# Nanobody design notes: a heavy-metal-associated domain from Flavobacteriaceae

## The target and its site

The target is a heavy-metal-associated domain-containing protein from Flavobacteriaceae, and the sequence used here may be just one domain of it. Domains of this family are small folds that typically bind metal ions. The binder is a nanobody (VHH) of 123 residues.

Target sequence: MRKLATLKNFKTAEGRKIISRNLPRIKDIVILDMDVENSTITFLHANKAALERVKSDLKCLGFPICDLQDQNKKSFVSKKNQLINS

Starting binder sequence: QVQLQESGGGLVQAGGSLRVSCAASGRTSGIIGMAWFRQAPGKEREFLAAMNRDGNTAYGDSVRGRFTISRDYAKNSVDLQLDGLRPEDTAVYYCAALDYRRLYLPEDESYYWGQGTQVTVSS

The predicted pose of the binder on its target:
Amino acid sequence: MRKLATLKNFKTAEGRKIISRNLPRIKDIVILDMDVENSTITFLHANKAALERVKSDLKCLGFPICDLQDQNKKSFVSKKNQLINS
Amino acid sequence: QVQLQESGGGLVQAGGSLRVSCAASGRTSGIIGMAWFRQAPGKEREFLAAMNRDGNTAYGDSVRGRFTISRDYAKNSVDLQLDGLRPEDTAVYYCAALDYRRLYLPEDESYYWGQGTQVTVSS
């Protein structure tokens, strides 16, 4: 399952480094993209338990999720990727 | 613009092992992740394993501890080692690749897909 998460406080390269160092420790998560300009991460999770660990760990690191979108919906369109492809 | 070439499928007895391989060619510099899926007749496609460019991995619950995804740098491939095979593992095994430029699409429409390789496990 692929998710696009918007994170609070995620605006700097320092935040990116913190997440890059810590979040990959979560079993059954694959990080696909981190976008500091839009304060988002894109990741795969293999199961619900892995998703809950991502939510919990991001909160503990100081970057709680404030919006979470399923990328499996046909109506989903990322503004970042539209600009790249157009 | 990305082509995926799968190999390594075949017939094996229950309890046996196989290694399936996926090589990517074409415009591969944008690939951010590779995954393996399978589909048995009359069933939905099932996620097995994924790996990103940095080597982070995820496994589906049904295959945890039996299947191992790995990168073969010499062959420039992403492989899935299939151990402890059972007749219920019989399926077509598909490699999938995600390019960062396709992240705007729904997940099932965003992958490049291989043709699949048949794995048959006899009892």

The binding effects described here are plausible, but they are predictions only; the structures are modelled too, and nothing has been measured.

The site is mixed. Target strand residues Ile29 to Leu32 offer a greasy surface that ends at the acidic Asp33, with Thr42 and Leu44 nearby. Target Arg2 adds a positive charge, and the loop from Gln71 to Lys73 is polar.

In the starting model, all three CDRs take part. In CDR1, binder Ile32 packs on target Leu32. In CDR2, binder Asn52 packs on target Val30 and hydrogen-bonds to the backbone of Ile31, while binder Ala58 and Tyr59 sit at target Asp28. Framework residue Arg64 forms a salt bridge with that same aspartate, and framework Asp61 hydrogen-bonds to target Asn47. CDR3 covers the rest, from target Arg2 and Leu32 to the Gln71 loop.

## CDR2 at the Val30–Ile31 strand

The first design carries Asn56Gln. The original asparagine, in CDR2, packs on target Pro24 only. Asn56Gln, when placed in the running best, is predicted to shift binding to the target favorably, and by a large margin. The modelled glutamine still packs on Pro24, but now also packs on Val30 and Ile31 and hydrogen-bonds to the backbone of Ile31. The likely reason is length: glutamine keeps the same polar amide on a longer side chain. Gln56 is carried forward.

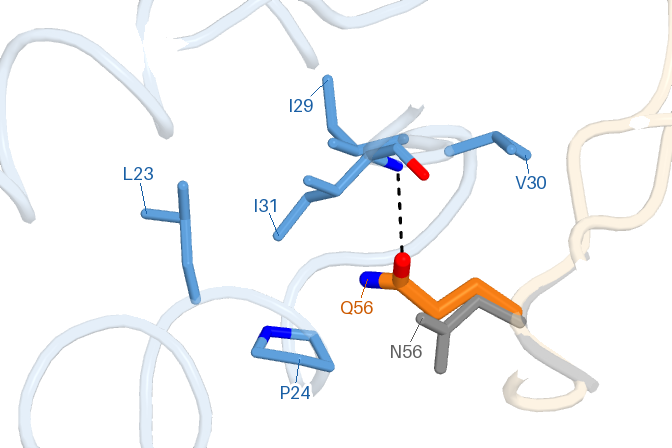
Close-up of Asn56Gln with target Pro24, Val30 and Ile31 among the residues drawn; the old side chain is gray, the new one orange and the target's residues blue. Throughout, dashed lines are the polar contacts of just the one model drawn; the discussion ignores those that don't recur across predictions.

## CDR3 and CDR1 around Arg2 and Leu32

The next mutation is Glu107Thr, in CDR3. Glu107 packs on target Arg2 and Asn72, hydrogen-bonds to the backbone of Arg2, and pairs backbone to backbone with Gln71. Glu107Thr is predicted to weaken binding. Threonine keeps the packing and the backbone pairing and gains hydrogen bonds to Asn72 and to the backbone of Gln71, but the bond to Arg2's backbone is gone. Being shorter and uncharged, threonine probably serves the Arg2 side less well. Glu107 stays.

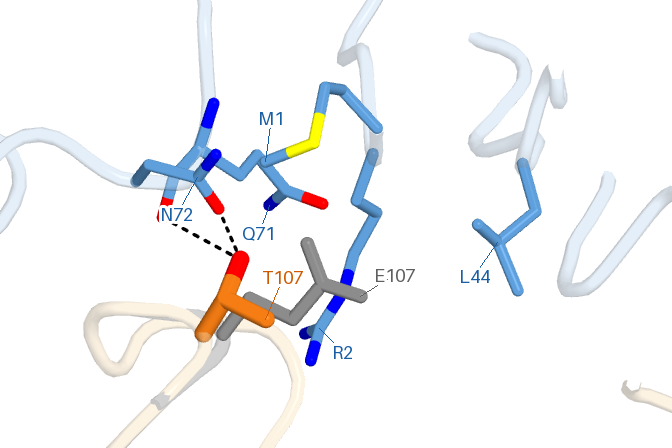
Close-up of Glu107Thr, with target Arg2, Gln71 and Asn72 among the residues drawn.

Ile32Phe changes CDR1, where the isoleucine packs on target Leu32. Of the two, the Ile32Phe variant is predicted to bind much more weakly than the running best. The model gives no dependable placement for it, so its contacts cannot be read. A bulkier, flat aromatic ring may simply not fit where isoleucine does. Ile32 is kept.

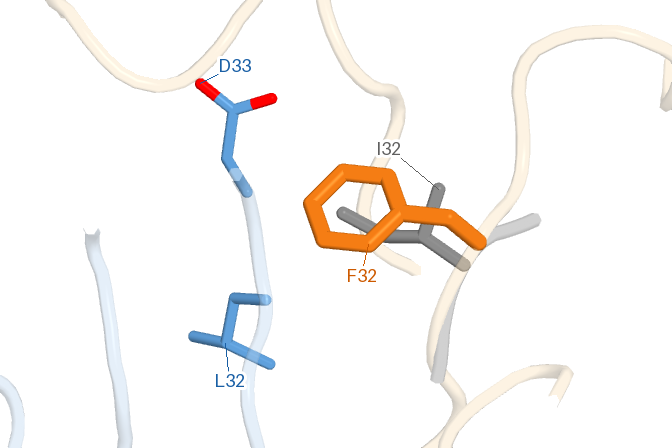
Close-up of Ile32Phe, with target Leu32 and Asp33.

Ser110Asp sits late in CDR3, where the serine hydrogen-bonds to target Arg2. Against the running best, Ser110Asp is predicted to leave a far poorer binder. An acid beside an arginine looks attractive on charge alone, yet no trustworthy pose emerges, and the contacts do not explain why. The serine remains.

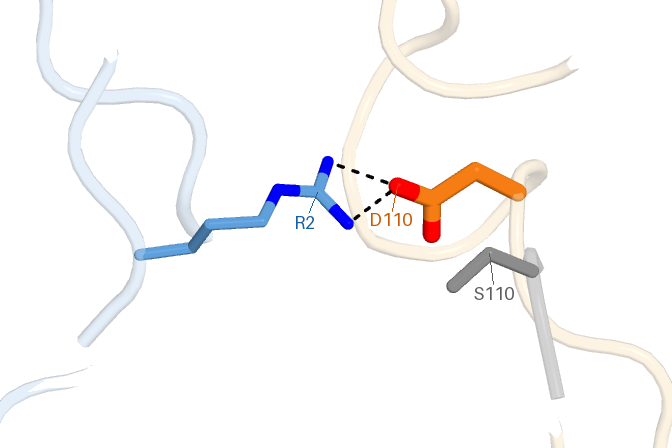
Close-up of Ser110Asp, with target Arg2.

Glu107Tyr returns to the glutamate that touches Arg2 and Asn72 and pairs with Gln71. Predicted affinity following Glu107Tyr turns out much lower. The modelled complex is too uncertain to show what tyrosine touches. It removes the negative charge near Arg2 and adds a large ring, and either change could hurt. Glu107 is retained.

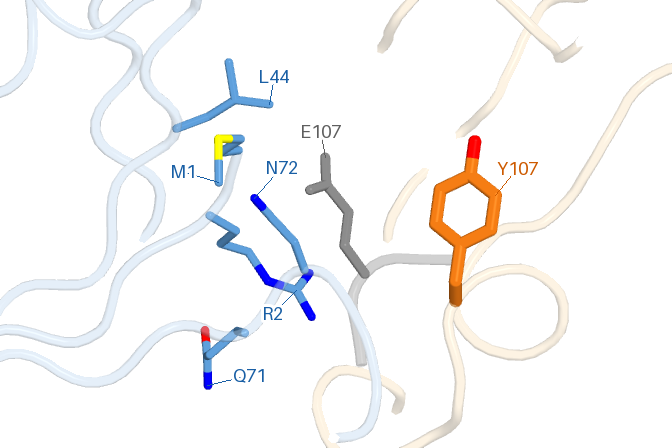
Close-up of Glu107Tyr, laid onto the earlier design's pose, with target Arg2, Gln71 and Asn72 among the residues drawn.

## The CDR3 tip, from the Lys73 loop to Asp33

Pro106Tyr alters a proline that, in the running best, makes only marginal contact with target Arg2, Gln71 and Lys73. Pro106Tyr, when placed in the running best, is predicted to shift binding unfavorably, and strongly so. No reliable binding pose is found. Tyrosine is much larger than proline, so crowding is a reasonable guess, though the model cannot confirm it. Pro106 stays in place.

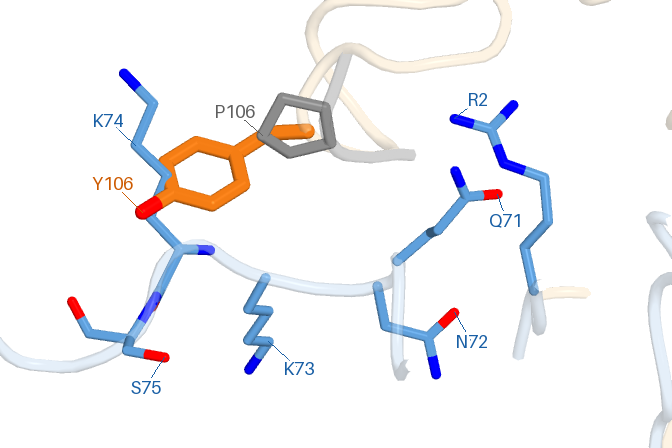
Close-up of Pro106Tyr, laid onto the earlier design's pose, with target Arg2, Gln71 and Lys73 among the residues drawn.

Leu103Pro replaces a CDR3 leucine that packs on target Asp33 and makes a backbone hydrogen bond to Gln71. Leu103Pro is predicted to weaken binding severely. Its position against the target is left unresolved. Proline is smaller and more rigid than leucine, which may cost both greasy contact and a suitable loop shape. The running best keeps Leu103.

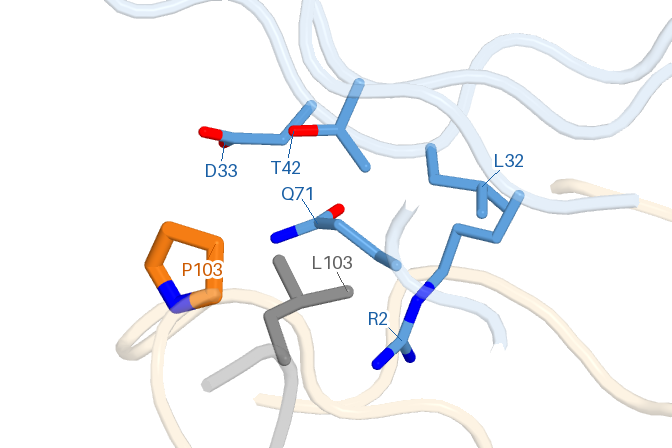
Close-up of Leu103Pro, with target Leu32, Asp33 and Gln71 among the residues drawn.

Ser110Asn tests the serine at target Arg2 again, this time with a larger, neutral polar group. The Ser110Asn variant is predicted to bind far more weakly than the running best. The model again settles on no convincing arrangement. Asparagine can still form hydrogen bonds, so its extra size is the likelier problem. Ser110 is unchanged.

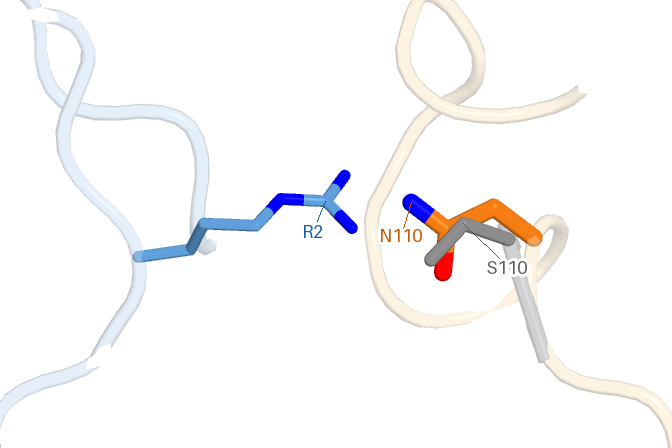
Close-up of Ser110Asn, laid onto the earlier design's pose, with target Arg2.

## CDR2 and CDR3 on either side of the strand

Gln56Glu changes the CDR2 glutamine that packs on target Pro24, Val30 and Ile31 and hydrogen-bonds to the backbone of Ile31. Against the running best, Gln56Glu is predicted to leave a much poorer binder. No pose can be relied on here. Glutamate is almost the same size as glutamine, so the new negative charge, set among greasy neighbors, is the probable cause. Gln56 holds its place.

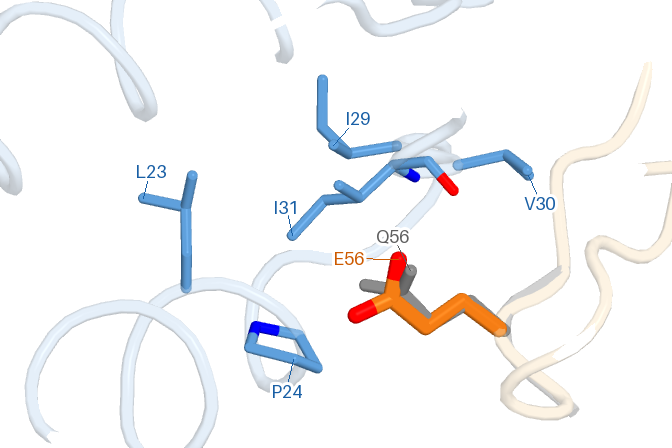
Close-up of Gln56Glu, laid onto the earlier design's pose, with target Pro24, Val30 and Ile31 among the residues drawn.

Leu105Ser affects a CDR3 leucine whose listed contact is a backbone hydrogen bond to target Arg2. Predicted affinity following Leu105Ser turns out much lower. That backbone bond survives, and binder Tyr104 even gains packing on Leu4 and a hydrogen bond to Asp33. However, binder Glu107 loses its packing on Arg2 and its bond to that residue's backbone. Swapping a greasy side chain for a small polar one may unsettle the loop around it. Leu105 is kept.

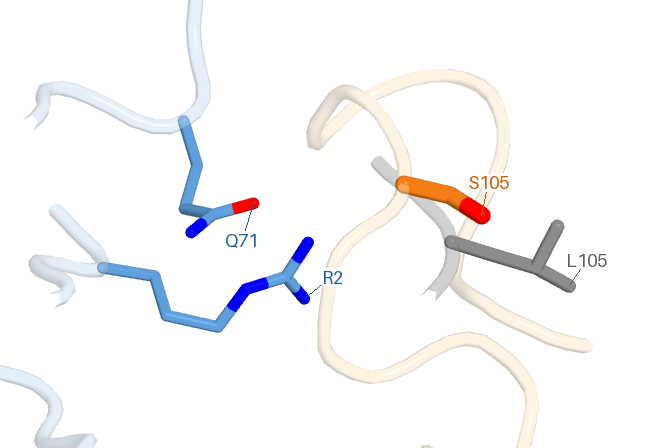
Close-up of Leu105Ser, with target Arg2 and Gln71.

Ser110Gly removes the side chain that hydrogen-bonds to target Arg2. Ser110Gly, when placed in the running best, is predicted to shift binding unfavorably, though less drastically than Asp or Asn at this position. Glycine holds no lasting contact with the target. Elsewhere, binder Leu103 gains a backbone hydrogen bond to Arg2, and Glu107 packs on Met1. The lost serine contact is the simplest explanation. Ser110 stays.

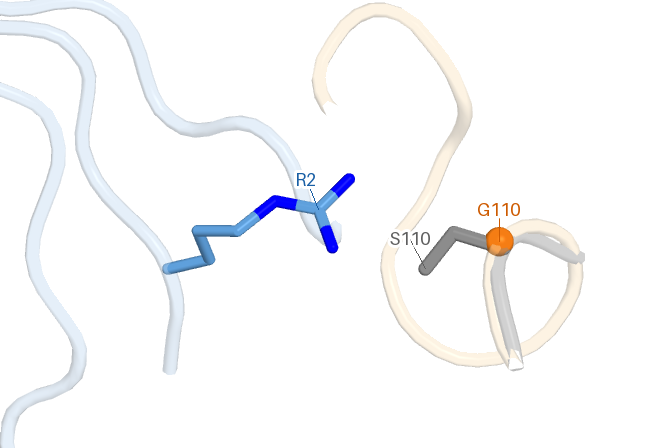
Close-up of Ser110Gly, with target Arg2.

Leu105Arg puts a long, charged side chain at the leucine whose backbone bonds to target Arg2. Leu105Arg is predicted to weaken binding greatly. The backbone bond persists, binder Gln56 gains a hydrogen bond to the backbone of Ile29, and Tyr104 gains one to Asp33. Glu107 again loses its bond to Arg2's backbone, as with serine. A positive charge brought near Arg2 may add repulsion. Leu105 remains.

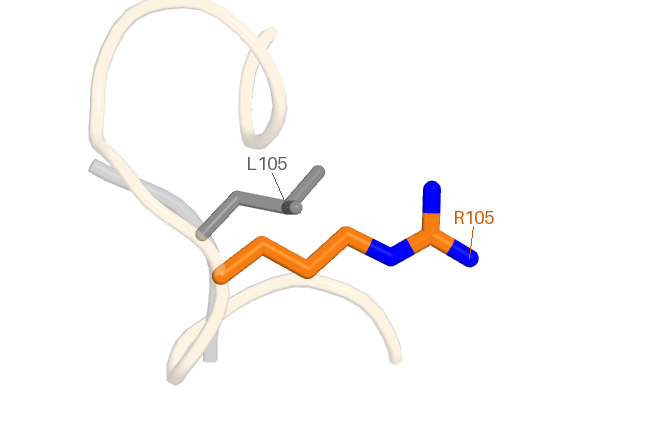
Close-up of Leu105Arg; no target residue is close enough to be drawn.

## The rims of CDR2 and CDR3

Ala58Met enlarges a CDR2 residue that packs on target Asp28. The Ala58Met variant and the running best are predicted to bind about the same. Methionine reaches much further, packing on Asp28, Ile29, Val30, Leu44, His45 and Ala46, and Gln56 gains a hydrogen bond to the backbone of Ile29. In exchange, Gln56 no longer packs on Ile31, and Tyr59 loses its backbone hydrogen bond to Asp28. The gains and losses may cancel. With no predicted advantage, Ala58 is retained.

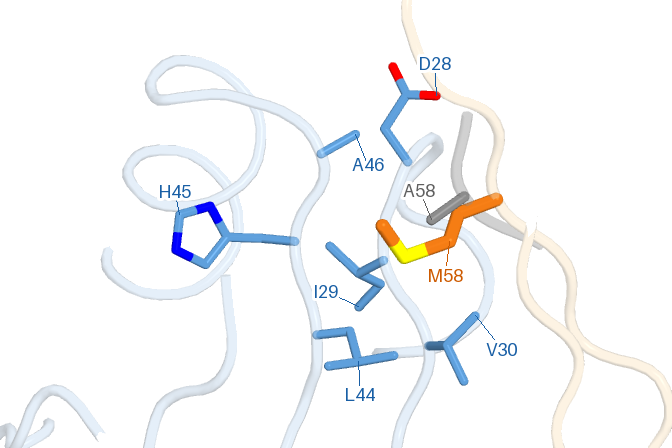
Close-up of Ala58Met, with target Asp28, Val30 and Leu44 among the residues drawn.

Leu98Glu changes a CDR3 leucine that packs on target Leu32. Against the running best, Leu98Glu is predicted to leave a poorer binder. The glutamate forms a salt bridge with Arg2 and still packs on Leu32, while binder Glu107 newly packs on Met1. Placing a charge against greasy Leu32 probably costs more than the salt bridge returns. Leu98 is kept.

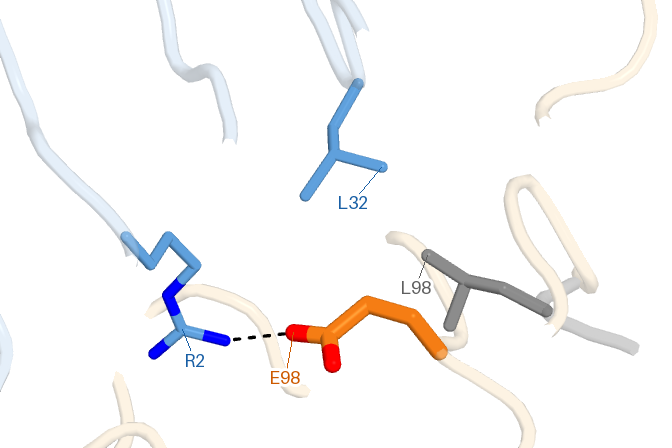
Close-up of Leu98Glu, with target Arg2 and Leu32.

Glu107Asp shortens the acid that touches target Arg2 and Asn72 and pairs with Gln71. Predicted affinity following Glu107Asp turns out far lower. Its contacts cannot be assigned with any confidence. Aspartate keeps the negative charge but is shorter, which suggests that charge alone is not enough here. The glutamate stays.

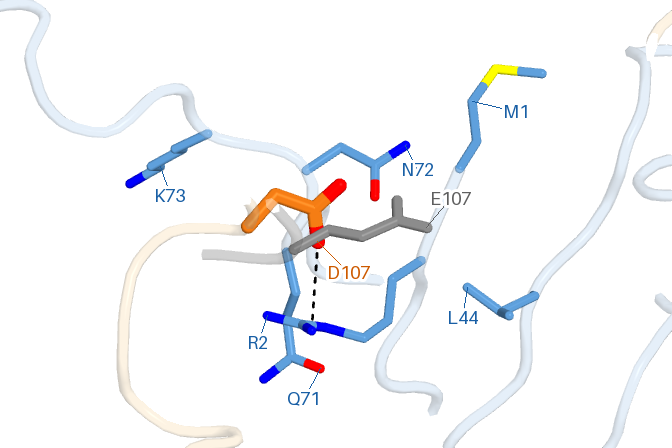
Close-up of Glu107Asp, with target Arg2, Gln71 and Asn72 among the residues drawn.

## CDR1 and CDR3 over Leu32 and Asp33

Gly33Leu gives a side chain to a CDR1 glycine that has no steady contact with the target. Gly33Leu, when placed in the running best, is predicted to shift binding favorably by a large margin. The new leucine packs on target Leu32. Around it, binder Leu98 packs on Arg2 and Tyr104 hydrogen-bonds to Asp33 and Thr42, although Leu105 loses its backbone bond to Arg2 and Glu107 its packing on Asn72. Added greasy contact is the likely benefit. Leu33 joins Gln56 in the running best.

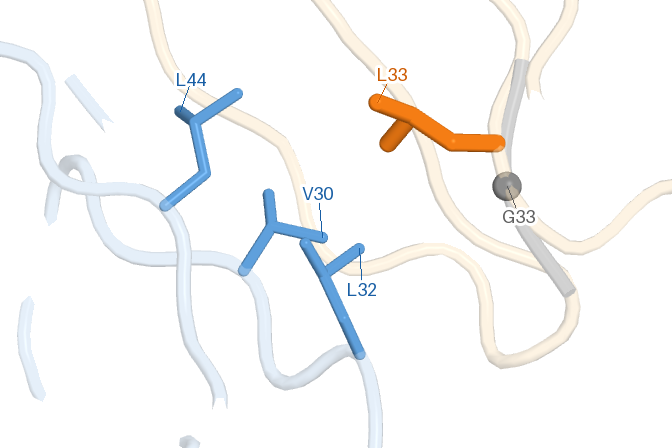
Close-up of Gly33Leu, with target Val30, Leu32 and Leu44.

Leu103Glu alters the CDR3 leucine that now packs on target Leu32, Asp33 and Thr42 and makes a backbone hydrogen bond to Gln71. Leu103Glu is predicted to weaken binding severely. The glutamate hydrogen-bonds to Thr42 and keeps the backbone bond, but it sits close to Asp33, which carries the same charge, and loses the packing on Leu32. Binder Tyr104 also gives up its contacts with Asp33 and Thr42. Repulsion between the two acids is the likely reason. Leu103 is kept.

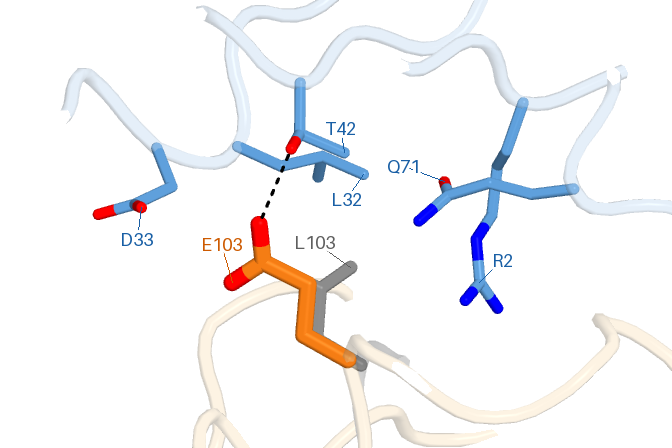
Close-up of Leu103Glu, with target Leu32, Asp33 and Thr42 among the residues drawn.

## The resulting design

The overall best is the starting binder with Asn56Gln/Gly33Leu, predicted to bind far better than the start.

Final binder sequence: QVQLQESGGGLVQAGGSLRVSCAASGRTSGIILMAWFRQAPGKEREFLAAMNRDGQTAYGDSVRGRFTISRDYAKNSVDLQLDGLRPEDTAVYYCAALDYRRLYLPEDESYYWGQGTQVTVSS

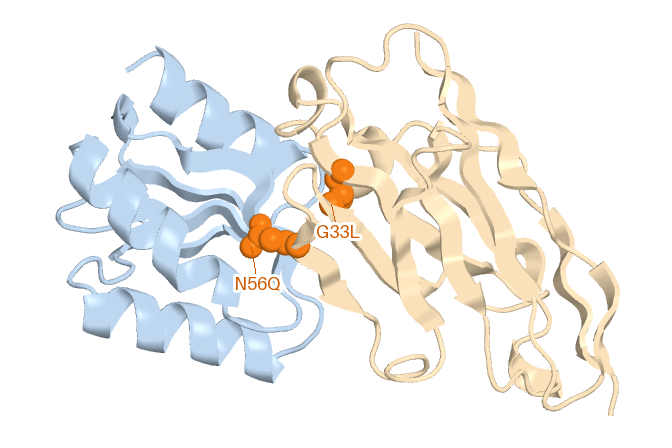
The whole final complex, with the target pale blue, the binder pale orange, and the side chains that differ from the start shown as orange spheres.

## What this target wants from a binder

The predictions favor a greasy CDR1 over target Leu32: isoleucine at binder position 32, where phenylalanine fares badly, and leucine at 33, the only replacement tried there. In CDR2, they favor a long, neutral amide at position 56 that reaches Val30 and Ile31; a shorter amide or an acid does worse. Position 58 tolerates either alanine or methionine.

In CDR3, leucine is preferred at 98, 103 and 105. Acids at 98 and 103 are predicted to hurt, most severely at 103, beside target Asp33. Near target Arg2, position 107 favors glutamate over threonine, tyrosine or aspartate, and position 110 favors serine over anything larger or smaller that was tried. Proline at 106 is preferred to tyrosine.

The broad lesson is to match greasy with greasy along the strand, avoid new acids there, and not to count on extra contacts or a new salt bridge to improve binding. Several of the poorest variants have no dependable pose, so the reasons given for them remain tentative. Binder Asn52, Asp61 and Arg64 also touch the target in the model, but they were never varied, so their importance is untested.